Designing a minibinder against an anti-sigma factor antagonist

The target, an anti-sigma factor antagonist from Bacillota: MPLTVKKQGEKLVASIRGDIDHHSALALRNAIDEAISRFRSKTLVLDFSEVTFMDSSGVGLVLGRYRNICAYGGELELRGLSLRHMKIMKLSGIEKIAKIKGGEENVKAAK

The starting binder, 80 residues long: SDEEEDEEVEERLERLIAKLRSQKGEVEEEIFDEYAELVEKAQRIIERLLASGDEERADEFIELLRELKRELVKALRRSR

In silico complex, binder last:
């Protein structure tokens, strides 16, 4: 599964790789939910830096995980969103429920 | 037609808003999927209507979308 979940201090970091679509989102939901339940960390981090494609299923993934981490009194952070994926999240109001960090593209300097 | 499809999305928005207002427990996962789809569709409709100069109809969708977002956040906070 293109998902790595590891505890980093008080944060639970779920690093997603590849595509987020209707089919992959189900497996991601289940795996992340199991980790949330098991570790009950104060902060869930969803790291999108290796996500190649994301449709609106990514919004559902985020909303559901927000609901779940908040049930344990925790909070949600999103990292590594591309500018394109950041726009999708902001259009859906995700910034009202989660901290969004990163998402800047590195522009190579031309000589 | 575009008008028939827009009306279908409008009806779906209204139904989801009503469902979220009446939500008493945990928000189900399928509601998040419906929300995400409708936000995307509504935004596309708004963009098309503005491009064609139909600002009044676009404003109707803008207001529905604002209401939907507000109701989702309220429902999430009620569920804990």
């Amino acid at each position: 599964m293109p998902l790595t979940v590891k505890k980093q201090g008080e944060k639970l970091v779920a690093s997603i790789r590849g595509d987020i679509d209707h089919h992959s989102a189900l497996a991601l939901r289940n795996a992340i939910d199991e980790a949330i339940s098991r570790f009950r960390s104060k902060t869930l981090v969803l790291d999108f830096s290796e996500v190649t494609f994301m449709d609106s299923s990514g919004v559902g993934l985020v909303l559901g995980r927000y609901r779940n981490i908040c049930a344990y009194g925790g909070e949600l952070e999103l990292r590594g969103l591309s500018l394109r994926h950041m726009k999708i999240m902001k259009l859906s109001g995700i910034e009202k429920i989660a901290k969004i960090k990163g998402g800047e593209e590195n522009v190579k300097a031309a000589k | 037609s575009d008008e028939e499809e827009d009306e279908e999305v409008e009806e779906r928005l209204e139904r989801l808003i009503a469902k979220l207002r009446s939500q008493k427990g945990e928000v189900e996962e399928e509601i998040f999927d419906e929300y995400a789809e409708l936000v995307e569709k509504a935004q596309r409709i708004i963009e098309r209507l503005l491009a064609s100069g139909d600002e009044e109809r676009a404003d109707e969708f803008i207001e529905l979308l604002r209401e939907l977002k507000r109701e989702l956040v309220k429902a999430l906070r009620r569920s804990r």

The site on the target is mostly helical. It offers nonpolar side chains (V59, L63, Y66, L91), small residues (S56, G60, G64, S92) and positive charges (R29, R65, R67, K96). The binder meets it with its second and third helices and the loop before the second. All structures and effects on binding here are computed estimates, presumably sensible, and none has been measured. Each design edits the running best, initially the starting binder.

Design 1. Q: Binder Q43, in the second helix, rests on target L91, and binder L72, in the third, on target L63. What does Q43V/L72I do? A: Predicted binding is much weaker. V43 still reaches target L91, but I72 has no lasting contact. Isoleucine branches closer to the backbone than leucine, so it may be the wrong shape to reach L63.

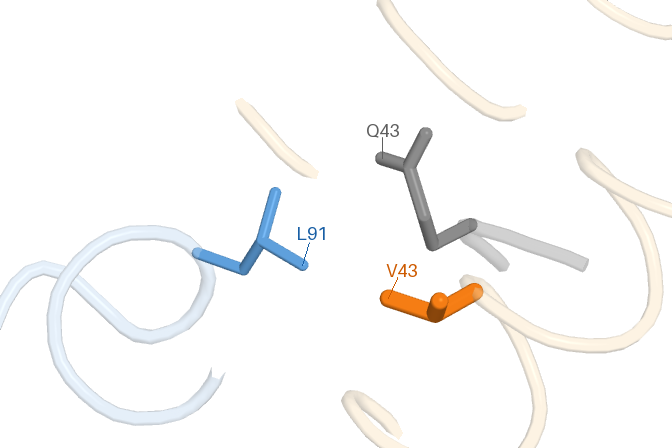
Q43V beside target L91, with the old side chain gray, the new one orange and target residues blue. Only one of the repeated predictions is pictured each time, with dashes for its possible hydrogen bonds; a bond that most other predictions lack is treated as absent in the text.

Design 2. Q: Binder F32, in the second helix, lies against target L63, G64 and R67, and binder L72 also meets L63. How does F32M/L72E fare? A: It is predicted to be very damaging. No reliable bound arrangement emerges, so the new contacts are unknown. Losing a flat ring and putting a charge beside a leucine could both contribute.

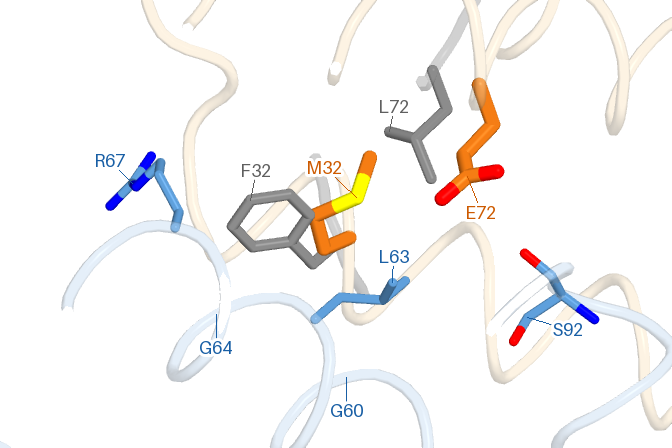
F32M/L72E with target G60, L63, G64, R67 and S92.

Design 3. Q: What about E28Q/L72E, where the binder's loop residue E28 only grazes target R67 and its L72 leans on target L63? A: Predicted binding is far weaker, and the binder cannot be placed with confidence. Since E28 has little contact to lose, suspicion falls on E72, whose charge would be costly to bury.

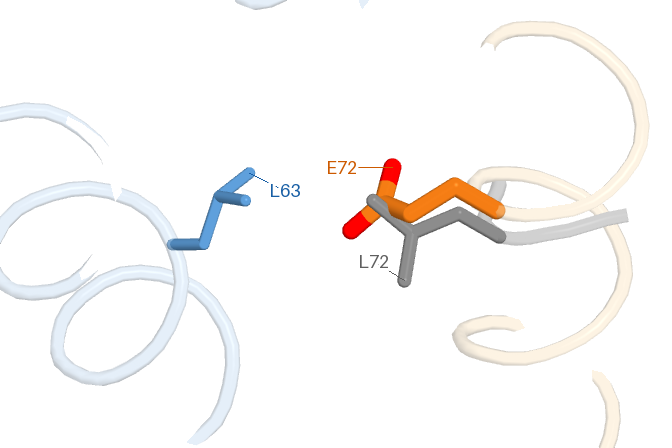
L72E beside target L63.

Design 4. Q: The binder's loop residue E26 lies against target R67 and forms a salt bridge with it, while its terminal R80 brushes target C70. What follows from E26D/R80L? A: Predicted binding is weaker. L80 settles on target Y66 and C70, and binder E40 gains a hydrogen bond to target S56, but the shorter D26 loses hold of R67. That loss may outweigh the gains.

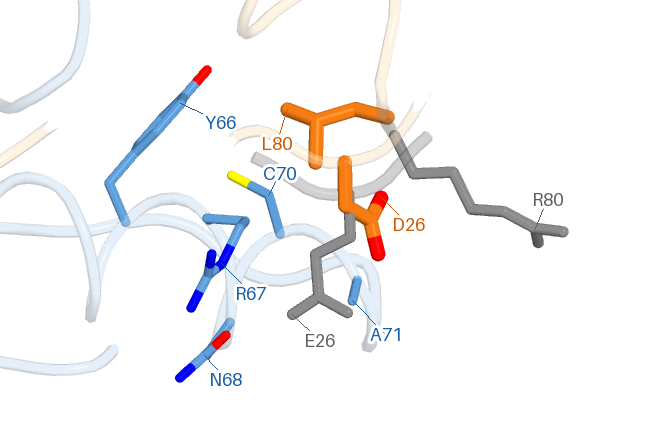
E26D/R80L with target Y66, R67, N68 and C70.

Design 5. Q: Binder Q43 touches target L91, and binder L72 touches target L63. What happens with Q43L/L72D? A: The pair is predicted to be severely damaging, and leaves no dependable complex. Leucine should suit a nonpolar neighbour like L91, so the likelier cause is the short, charged aspartate facing L63.

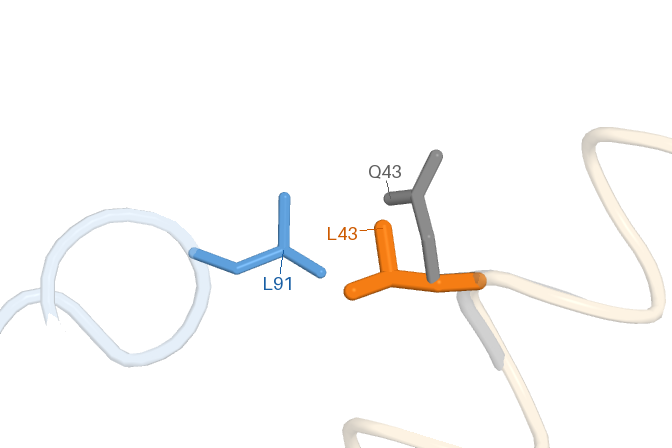
Q43L near target L91, with the variant laid onto the earlier design's pose.

Design 6. Q: In the binder's second helix, D33 forms a salt bridge with target R29, and A36 sits against target S56 and V59. How does D33Q/A36Q compare? A: Predicted binding is much weaker, with the binder's placement uncertain. Q33 gives up the charge that pairs with R29, and Q36 may be too large for alanine's space. Either could be responsible.

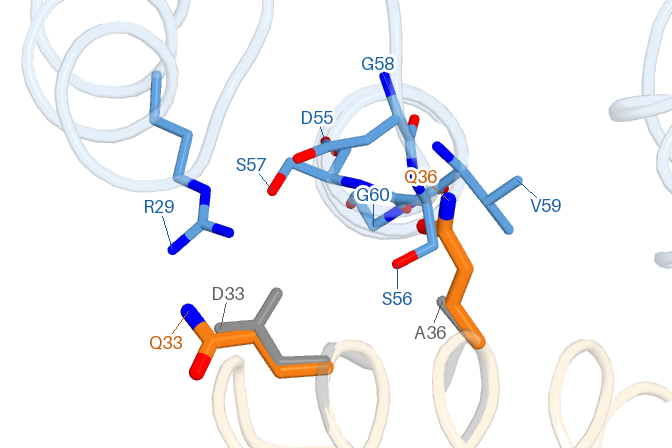
D33Q/A36Q overlaid on the earlier design's pose, with target R29, S56, V59 and G60.

Design 7. Q: Binder A36 contacts target S56 and V59, and binder L76, in the third helix, contacts target Y66. What comes of A36I/L76H? A: It is predicted to be highly damaging. There is no trustworthy complex to inspect, but isoleucine may crowd the target helix, and the more polar histidine may be a poorer partner for Y66.

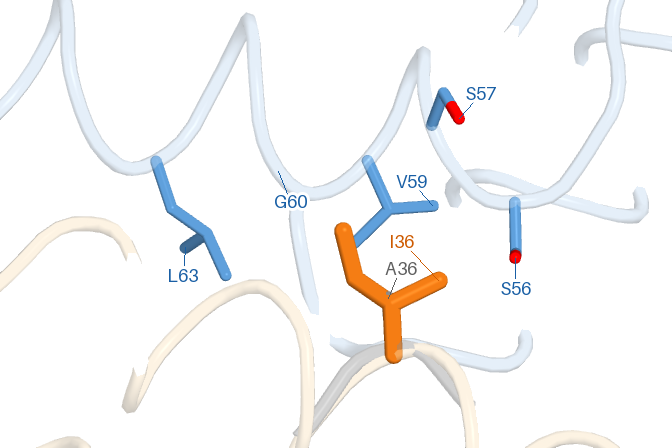
A36I overlaid on the earlier design's pose, with target S56, V59, G60 and L63.

Design 8. Q: Binder A36 meets target S56 and V59, while binder V73, in the third helix, meets target K96. What does A36G/V73I do? A: Predicted binding is stronger, and this becomes the running best. G36 only skims S56 and V59, and I73 skims target K96 and I97, but binder Y35 now rests on target V59. Removing the methyl group may let the helices fit more closely, though the two edits' effects cannot be separated.

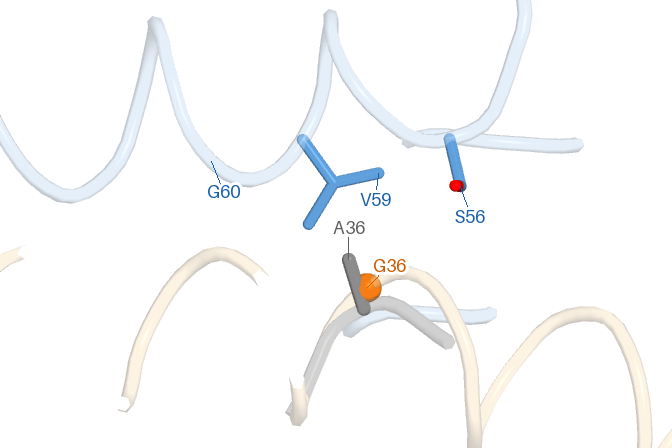
A36G with target S56, V59 and G60.

Design 9. Q: In the second helix, binder E29 lies against target R29 and forms salt bridges with target R29, R65 and R67, while binder E37 grazes target S56. How does E29A/E37Q fare? A: Predicted binding is far weaker. Q37 still grazes S56, but A29 loses the salt bridges and hardly reaches the arginines. This positive cluster probably needs an acidic partner.

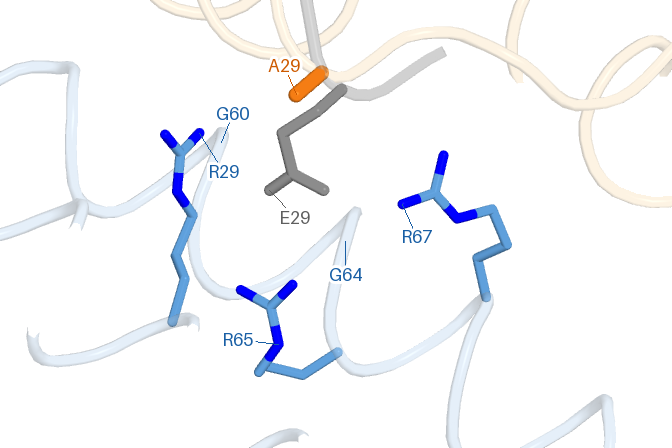
E29A with target R29, R65 and R67.

Design 10. Q: Binder G36 lightly touches target S56 and V59, and binder L72 rests on target L63. What about G36N/L72M? A: The edits are predicted to be very damaging, and no convincing bound structure results. Asparagine may crowd the site, as suspected for glutamine and isoleucine at 36. Methionine, although nonpolar, may also fail to reproduce leucine's fit.

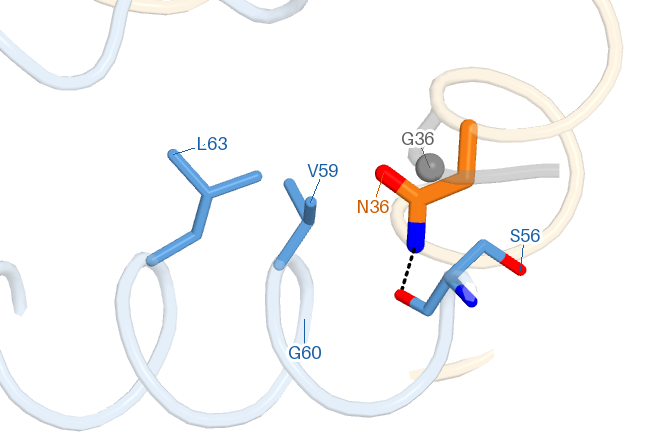
G36N with target S56, V59, G60 and L63.

Design 11. Q: Binder E28 brushes target R67, and binder E29 pairs with target R29, R65 and R67. Where does E28F/E29S lead? A: To weaker predicted binding. F28 merely brushes R67, and S29 scarcely reaches target R29. Binder E26 also loses its packing and salt bridge with R67, although binder L76 gains contact with target I97. Lost charge pairing is the likely cost.

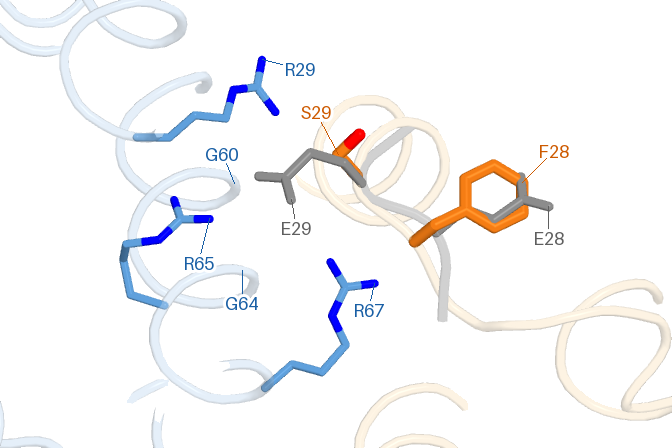
E28F/E29S with target R29, R65 and R67.

Design 12. Q: Binder E26 forms a salt bridge with target R67, and binder E29 with target R29, R65 and R67. What happens with E26R/E29D? A: It is predicted to be advantageous and becomes the running best. D29 keeps the salt bridges, R26 lies against R67 despite their like charges, and binder K69 gains contact with target S92. The shorter acid may hold its charge in place with less flexibility, but the contacts do not clearly explain the gain.

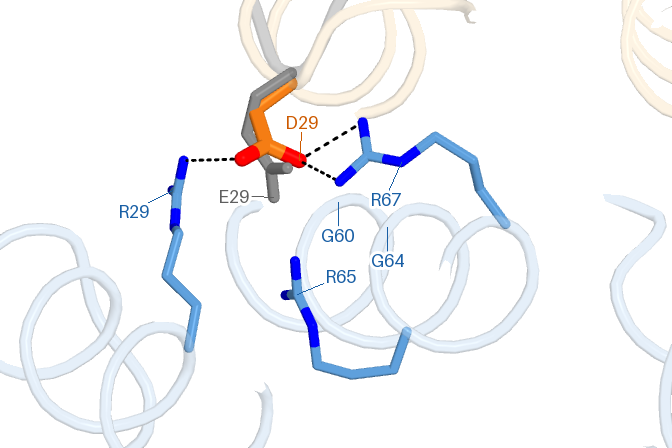
E29D with target R29, R65 and R67.

Design 13. Q: Binder F32 now covers target G60, L63, G64 and R67. Further along the same helix, E40 touches and hydrogen-bonds to target S56. How does F32Y/E40D compare? A: Predicted binding is much weaker. Y32 keeps those contacts except G60, while D40 loses the hydrogen bond and barely reaches S56. The added hydroxyl may fit poorly against the target helix, and the shorter acid may leave S56 uncovered.

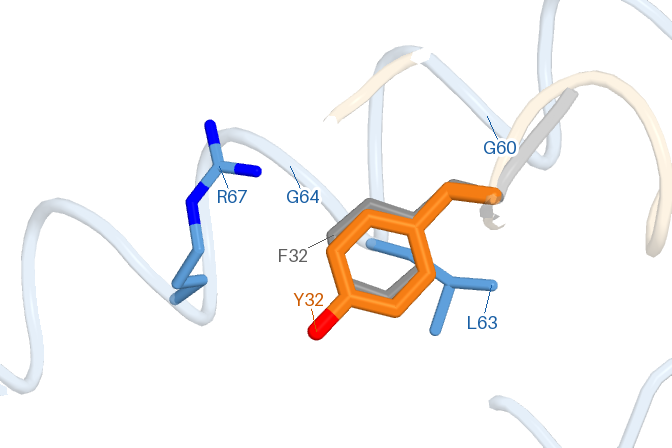
F32Y with target G60, L63, G64 and R67.

Design 14. Q: Binder D29 pairs with the target's arginine cluster, and binder V39, in the second helix, leans on target L91. What follows from D29E/V39A? A: The pair is predicted to be strongly damaging. E29 keeps the salt bridges, and binder E47 gains one with target K87, but A39 leaves L91 and only grazes target S92. Glutamate serves at 29 in earlier designs, so lost nonpolar packing at 39 seems the larger problem.

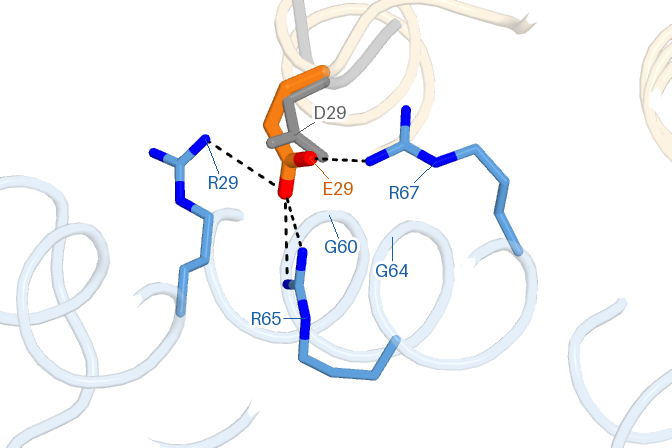
D29E with target R29, R65 and R67.

Design 15. Q: Binder E37 skims target S56, while binder E40 rests on that serine and hydrogen-bonds to it. What does E37Y/E40I do? A: Predicted binding is stronger, making this the running best. Y37 stays marginal, and I40 lies against S56 without the hydrogen bond. Binder V39 gains contact with target S92 as binder K69 loses it. Nonpolar cover may suit this spot better than a partly buried charge, though neither edit is tested alone.

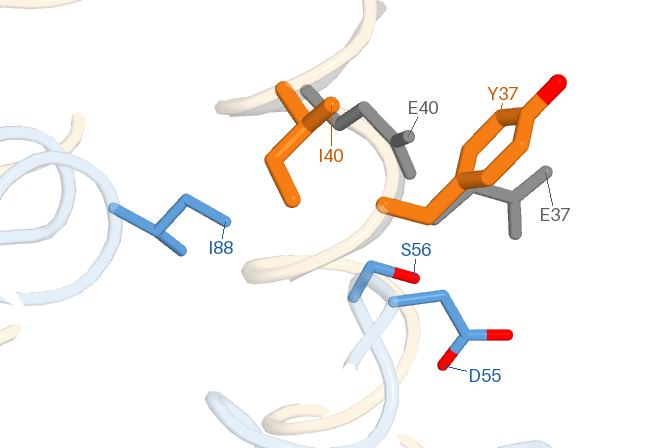
E37Y/E40I with target D55, S56 and I88.

Design 16. Q: Binder R26 lies against target R67 and now hydrogen-bonds to target N68, and binder F32 covers target L63, G64 and R67. How does R26K/F32Y fare? A: It is predicted to be damaging. K26 remains beside the like charge of R67 but lacks the bond to N68, and Y32 keeps the ring's contacts. The missing bond, the added hydroxyl or both may be to blame.

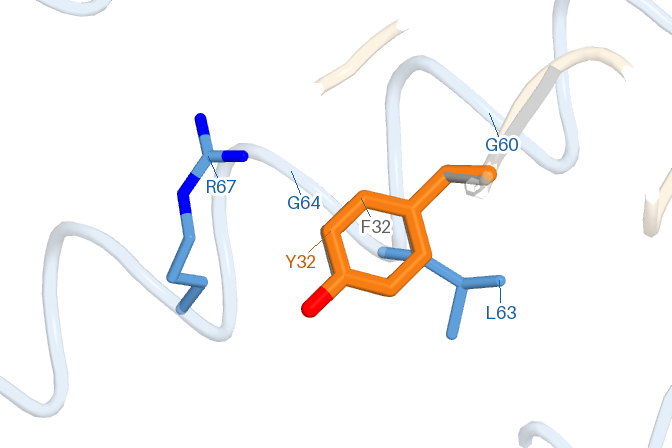
F32Y with target G60, L63, G64 and R67.

Design 17. Q: Binder D29 touches target R29 and forms salt bridges with target R65 and R67, while binder I40 sits on target S56. What comes of D29S/I40K? A: Predicted binding is far weaker. S29 makes only glancing contact with target R29 and R67, as does K40 with target D55 and S56. Removing the acid probably hurts again, and lysine does not replace isoleucine's packing.

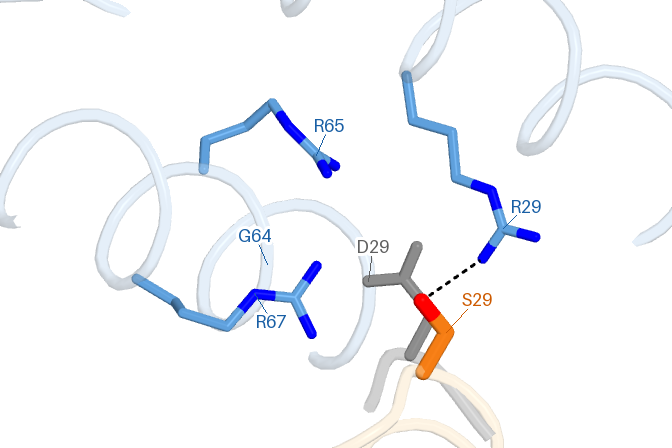
D29S with target R29, G64, R65 and R67.

Design 18. Q: Binder K69, in the third helix, hydrogen-bonds to the backbone of target L91, and binder R80 brushes target Y66 and C70. What happens with K69M/R80W? A: Predicted binding is weaker. M69 meets target G93, I94 and K96, and W80 meets C70. Binder I46 and L65 gain contact with target L91, and binder I73 with target I97, but binder V39 loses L91 and the backbone bond disappears. The added packing apparently does not repay these losses.

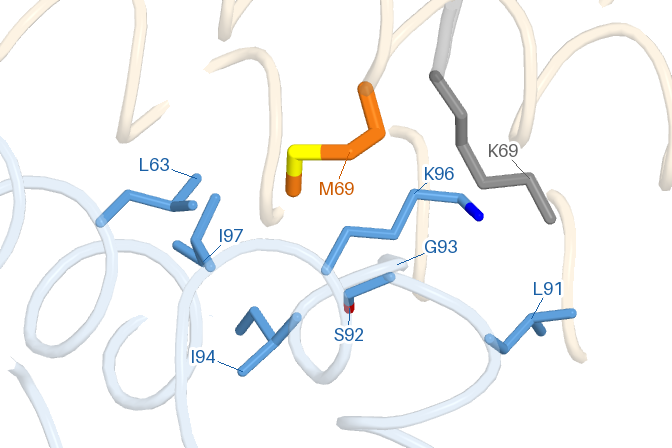
K69M with target L91, S92, G93, I94 and K96.

The overall best is design 15, which carries E26R/E29D/G36/E37Y/E40I/V73I, its glycine coming from A36G. Its predicted binding is much stronger than the starting binder's, and its interface is modelled with confidence.

Its sequence: SDEEEDEEVEERLERLIAKLRSQKGRVEDEIFDEYGYLVIKAQRIIERLLASGDEERADEFIELLRELKRELIKALRRSR

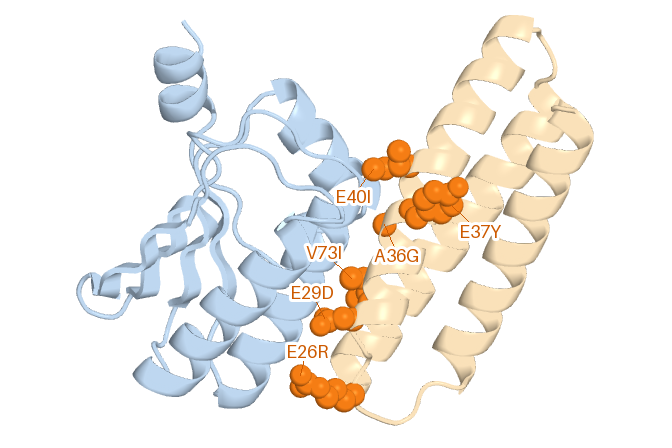
The final complex, with the target pale blue, the binder pale orange and side chains that differ from the start as orange spheres.

What does this target want from a binder? The predictions favor an acid at binder position 29, facing target R29, R65 and R67, with aspartate in the best design. Around target L63 they favor phenylalanine at 32 and leucine at 72. They also favor a tiny residue at 36, valine at 39 against target L91 and S92, and isoleucine at 40 over target S56.

Polar contacts frame this packing: binder R26 bonds to target N68, binder D33 pairs with target R29, and binder K69 reaches the backbone of target L91. Binder Y35 bonds to the backbone of target S92, and the backbone of binder V27 to target R67, though neither position is edited. Binder Q43, I73 and L76 rest on target L91, K96 and Y66, respectively.

Because the edits come in pairs, each preference is an inference. With that caution, the predictions argue against a neutral residue at binder position 29, tyrosine at 32, bulk at 36, trimming 39, replacing leucine at 72, and trading the hydrogen bond at 69 for more nonpolar contact.